The target was UPF0237 protein SMU_72 from Streptococcus mutans serotype c.

Target sequence: MKAIITVVGKDRTGIVAGVSTKIAELGLNIDDITQTVLDEYFTMMAVVSSQESQDFAQLRKEFEAFGETLNVKINIQSSAIFDAMHNL

Starting minibinder sequence: PDLDLMERQIKQEIIRNGISEEHAKELAGIIKNFLREQEGSEDVIENAGEALDDIYDYAEGRLTEKEVLKVIKIFNEFLLIFIVEQERQ

All structures and binding outcomes described here were computed, not measured.

## Position 68

The p.Val68Ala mutant was predicted to bind about as readily as the starting design, which remained the current lead. In binder helix 4, valine had rested against target Phe82, whereas alanine only grazed it and Ile81. Binder Leu69 picked up Phe82, possibly compensating.

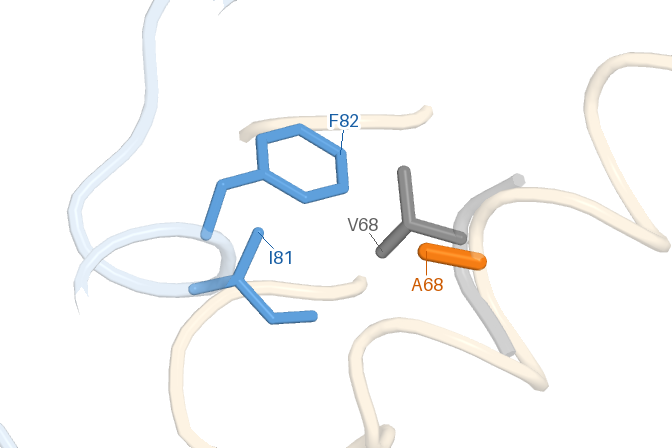
The p.Val68Ala site, with the old side chain gray, the new one orange, and target Ile81 and Phe82 blue. Here and below, any dashes link polar atoms that lie close in one sampled model; the description keeps to bonds found in a majority of the models.

## Positions 77 and 80

Following p.Glu77His/p.Leu80Met, the modelled complex showed severely impaired binding. In helix 4, histidine lost the glutamate's contact with target Thr36. Methionine kept most of the leucine's target partners but exchanged Phe42 for Val37. Branched leucine may fit this strand surface better, though neither replacement was tested alone.

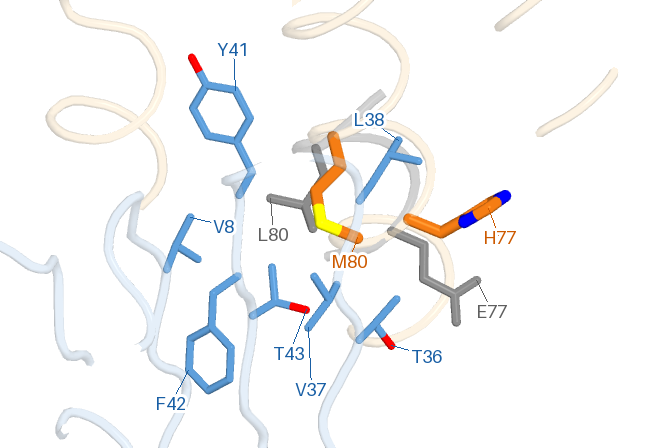
The p.Glu77His/p.Leu80Met sites with target Thr36, Leu38, Tyr41, Phe42 and Thr43.

## Positions 45 and 84

With p.Ile45Trp/p.Val84Pro, predicted binding was reduced. Tryptophan in helix 3 kept target Val8 but traded Tyr41 for Lys73, while proline left target Leu38 and Asp39 for Tyr41. Either the added bulk or proline's tendency to distort a helix could have been responsible.

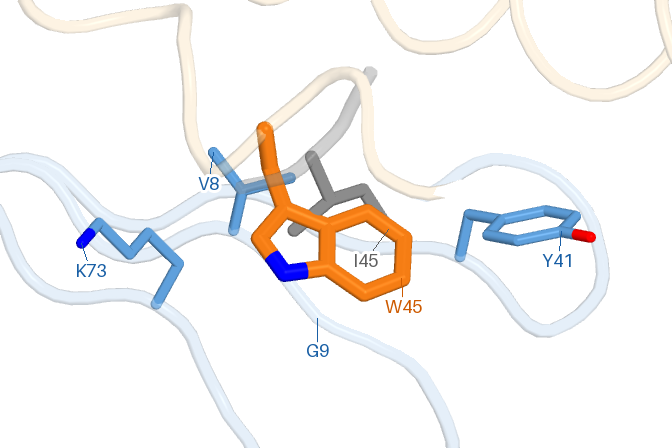
The p.Ile45Trp site with target Val8, Tyr41 and Lys73.

## Positions 76 and 80

The p.Asn76Glu/p.Leu80Asn mutant was predicted to associate far less readily than the current lead. Binder Asn76 had hydrogen-bonded to target Thr43, beside the patch covered by binder Leu80. The mutant could not be placed reliably, so a penalty for bringing charge and polarity here was only an inference.

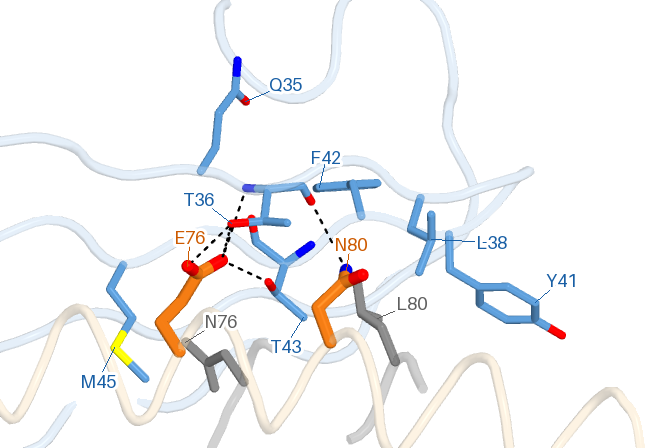
The p.Asn76Glu/p.Leu80Asn sites with target Thr36, Leu38, Tyr41 and Thr43.

## Position 64

After p.Thr64Ser, the modelled complex showed essentially unchanged binding. This binder loop position had no stable target contact, and serine merely brushed target Ile81, suggesting that threonine's methyl group mattered little.

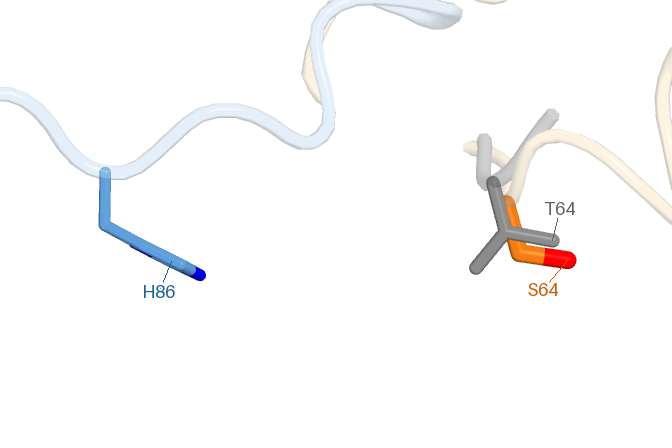
The p.Thr64Ser site with target His86.

## Positions 45 and 69

Following p.Ile45Tyr/p.Leu69Trp, predicted binding fell sharply. Binder Leu69 had sat against target Ile4, Met45 and Val47; tryptophan lost Ile4 and hydrogen-bonded to Asp32. Tyrosine left target Tyr41 for Lys73 and Asn75. The binder shifted and its Leu52 lost target Thr6 and Asn75, suggesting that one or both rings were too bulky.

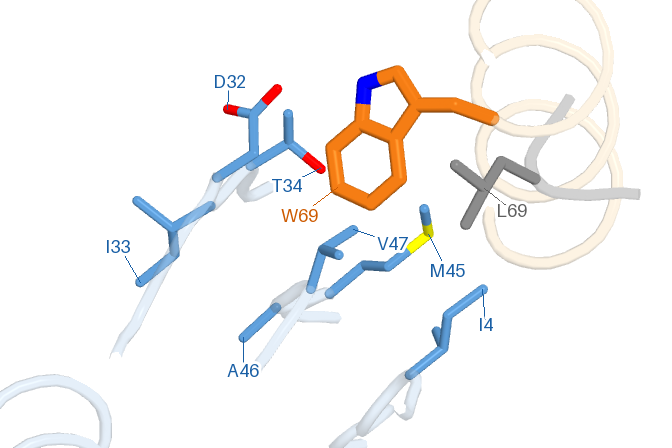
The p.Leu69Trp site with target Ile4, Asp32, Met45 and Val47.

## Position 77

The p.Glu77Asp mutant was predicted to bind about as readily as the current lead, still the starting design. The shorter acid formed a hydrogen bond to target Thr36, which glutamate had simply touched, with no evident net benefit.

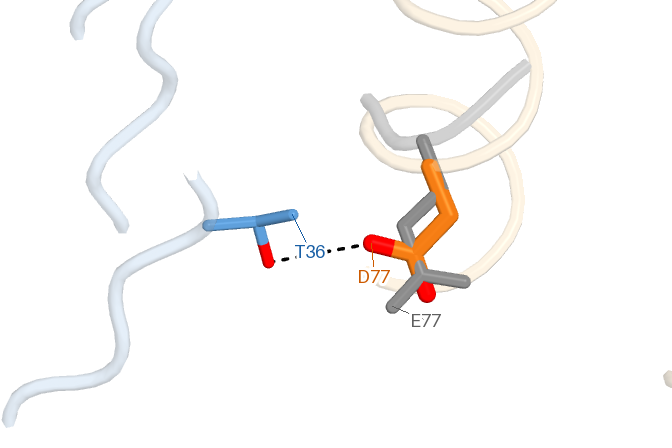
The p.Glu77Asp site with target Thr36.

## Positions 69 and 83

With p.Leu69Val/p.Ile83Leu, the modelled complex showed improved binding, and this mutant became the current lead. Both helix 4 positions kept their target partners: Ile4, Met45 and Val47 for valine, and Tyr41 for leucine. Elsewhere, binder Lys73 gained a salt bridge to target Asp32, and binder Val84 reached target Tyr41. The reshaped aliphatic side chains may have seated the helix better, but their contributions were not separated.

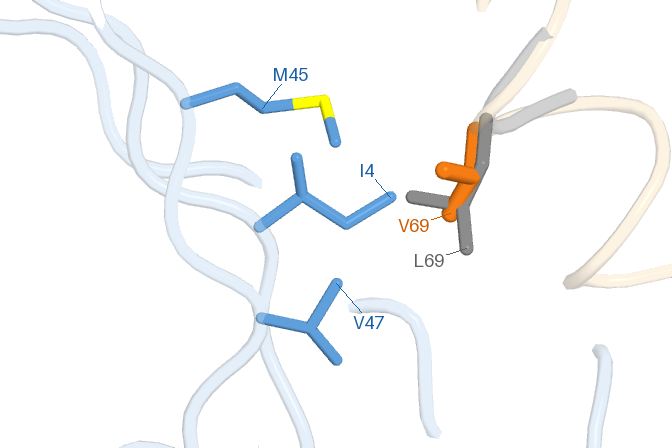
The p.Leu69Val site with target Ile4, Met45 and Val47.

## Position 42

After p.Glu42Pro, predicted binding was effectively unaltered, and the replacement was not kept. Neither residue made lasting contact with the target from this binder loop.

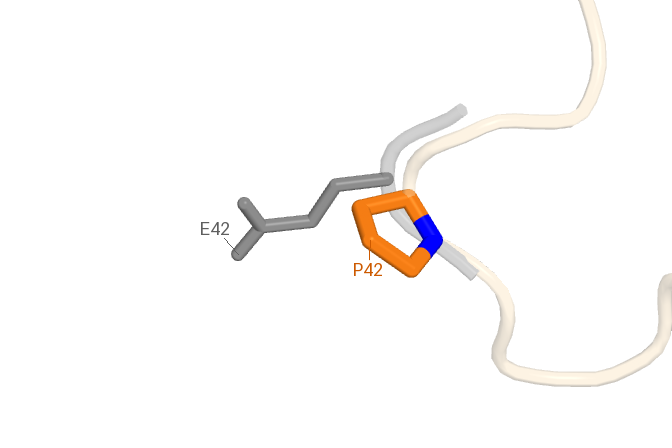
The p.Glu42Pro site, with no target residue near enough to draw.

## Positions 49 and 56

The p.Gly49Leu/p.Tyr56Leu mutant was predicted to associate less readily than the current lead. In helix 3, Leu49 pressed against target Lys73 and Asn75, where glycine had only skimmed Asn75. Binder Leu56 kept target Gln77 but lost Phe82. Crowding at 49 or shorter reach at 56 could explain the decline.

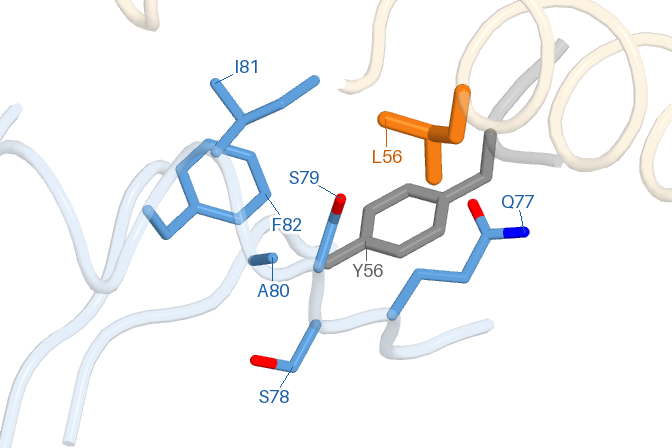
The p.Tyr56Leu site with target Gln77, Ile81 and Phe82.

## Position 48

Following p.Ala48Thr, the modelled complex showed stronger binding, and the replacement was carried forward. Alanine had made no steady contact, whereas threonine hydrogen-bonded from helix 3 to target Asn75. Binder Leu52 also reached target Gln77. Giving the target's amide a polar partner probably accounted for the gain.

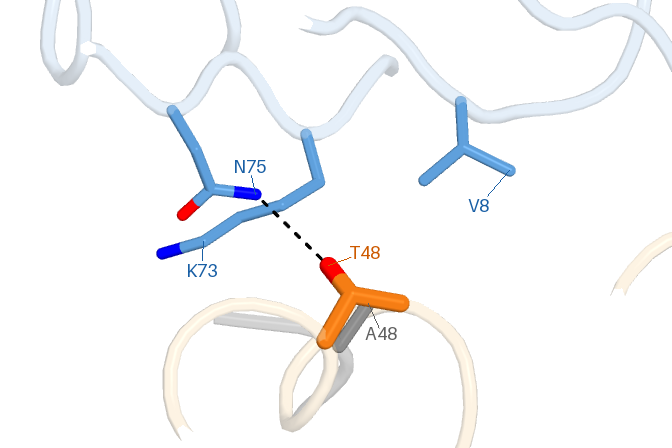
The p.Ala48Thr site with target Val8, Lys73 and Asn75.

## Positions 49 and 80

With p.Gly49Met/p.Leu80Gln, predicted binding was reduced. Glutamine hydrogen-bonded to the backbone of target Thr36 and Tyr41 but covered less of the patch than leucine. Methionine lay against target Lys73 and Asn75, and binder Thr48 lost its hydrogen bond. The new polar bonds apparently did not offset these losses.

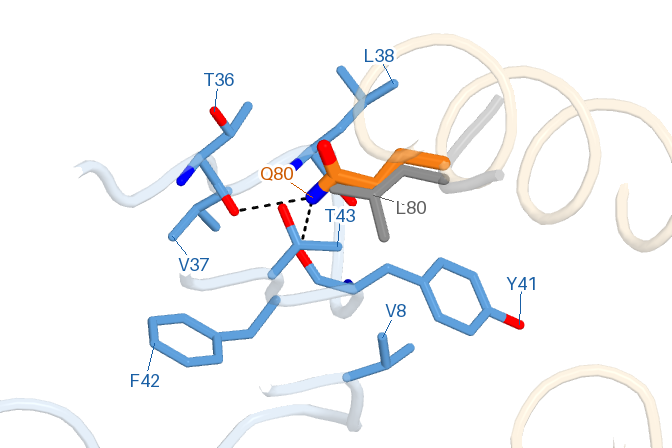
The p.Leu80Gln site with target Thr36, Leu38, Tyr41 and Thr43.

## Position 73

The p.Lys73Gln mutant was predicted to bind about as readily as the current lead and was not adopted. Glutamine kept target Met45 but lost Thr34 and the salt bridge to Asp32. That bridge therefore seemed dispensable, despite having appeared alongside an earlier improvement.

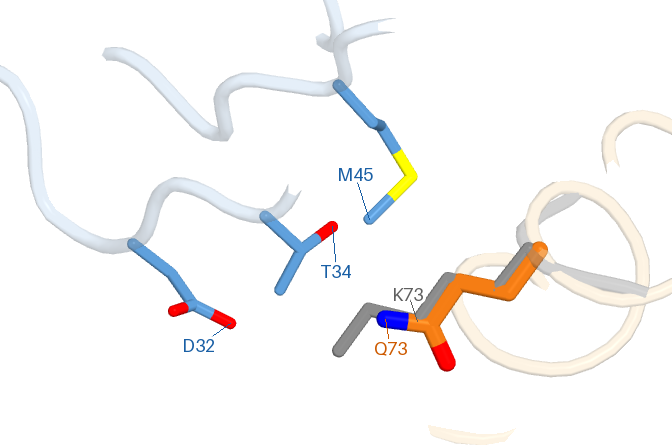
The p.Lys73Gln site with target Asp32, Thr34 and Met45.

## Positions 4 and 56

After p.Asp4Asn/p.Tyr56Met, the modelled complex showed improved binding, and both replacements entered the current lead. Methionine retained tyrosine's contacts with target Gln77 and Phe82, while binder position 4, in helix 1, stayed out of the interface. A flexible nonpolar chain at 56 or the removal of a negative charge may have helped, but the nearly unchanged contacts did not explain the gain.

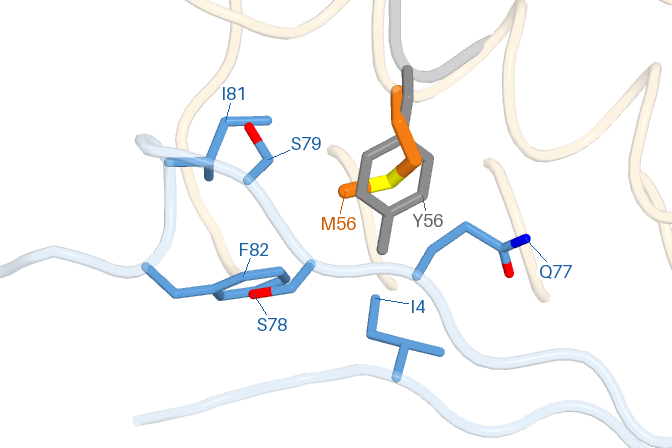
The p.Tyr56Met site with target Ile4, Gln77 and Phe82.

## Position 88

Following p.Arg88Leu, predicted binding was about the same, and arginine stayed. Leucine gave up the salt bridge to target Asp39 and found no other partner. At the end of helix 4, that charge pair may have been too exposed to contribute much.

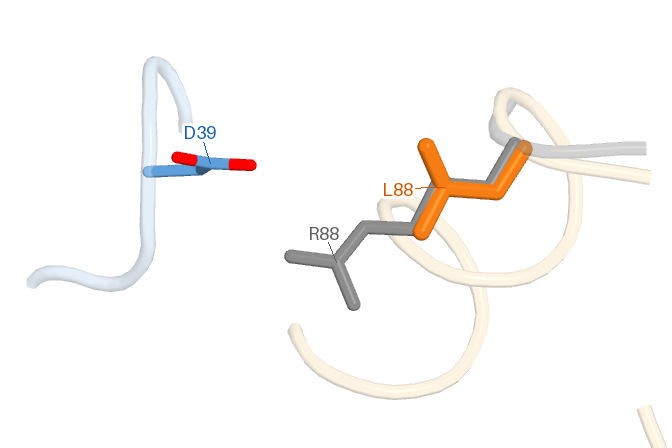
The p.Arg88Leu site with target Asp39.

## Positions 14 and 48

The p.Ile14Leu/p.Thr48Ser mutant was predicted to associate about as readily as the current lead and was set aside. Position 14 in helix 1 remained without a target partner. Serine preserved the hydrogen bond to target Asn75, consistent with the hydroxyl being the useful feature at 48.

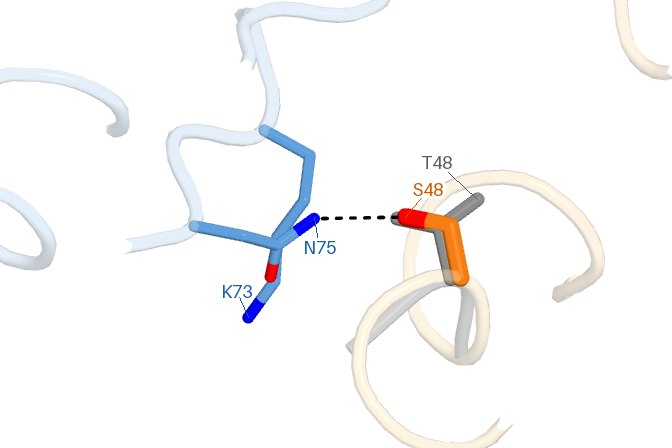
The p.Thr48Ser site with target Lys73 and Asn75.

## Position 65

With p.Glu65Gln, the modelled complex showed essentially unchanged binding, so the current lead stood. In helix 4, glutamine still lay against target Lys2 and Phe82. It lost the salt bridge to Lys2 but hydrogen-bonded to target Asn87, perhaps an even exchange.

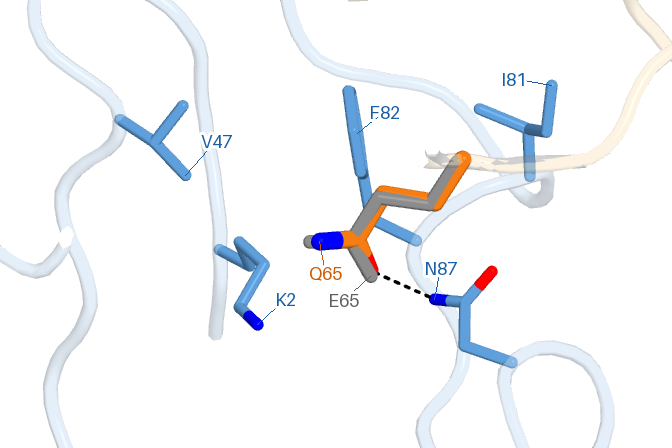
The p.Glu65Gln site with target Lys2, Phe82 and Asn87.

## Final design and target preferences

The best design carried p.Asp4Asn/p.Ala48Thr/p.Tyr56Met/p.Leu69Val/p.Ile83Leu. It was predicted to bind far better than the starting design, with a confidently modelled interface.

Final sequence: PDLNLMERQIKQEIIRNGISEEHAKELAGIIKNFLREQEGSEDVIENTGEALDDIMDYAEGRLTEKEVVKVIKIFNEFLLIFLVEQERQ

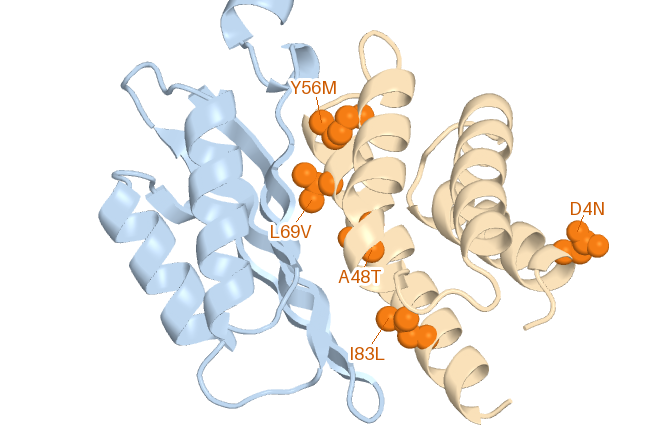
The final complex, with the target pale blue, the binder pale orange, and side chains that differ from the start as orange spheres.

The predictions favored moderately sized nonpolar side chains on binder helices 3 and 4, laid across the target's strands. On helix 4, Val69 and Ile72 covered the area around target Met45, while binder Leu80, Leu83 and Val84 covered the Leu38 and Tyr41 patch. On helix 3, Ile45 met target Val8, binder Leu52 met target Thr6, and binder Met56 reached target Phe82.

The clearest polar preference was a small hydroxyl side chain at binder position 48, facing target Asn75. Salt bridges from binder positions 65, 73 and 88 could each be lost with little predicted effect.

The predictions disfavored mutants with large aromatics at binder positions 45 and 69, long side chains at 49, leucine at 56, proline at 84, or methionine or an amide in place of Leu80. All of these were tested in pairs of replacements, so the individual cautions remain tentative.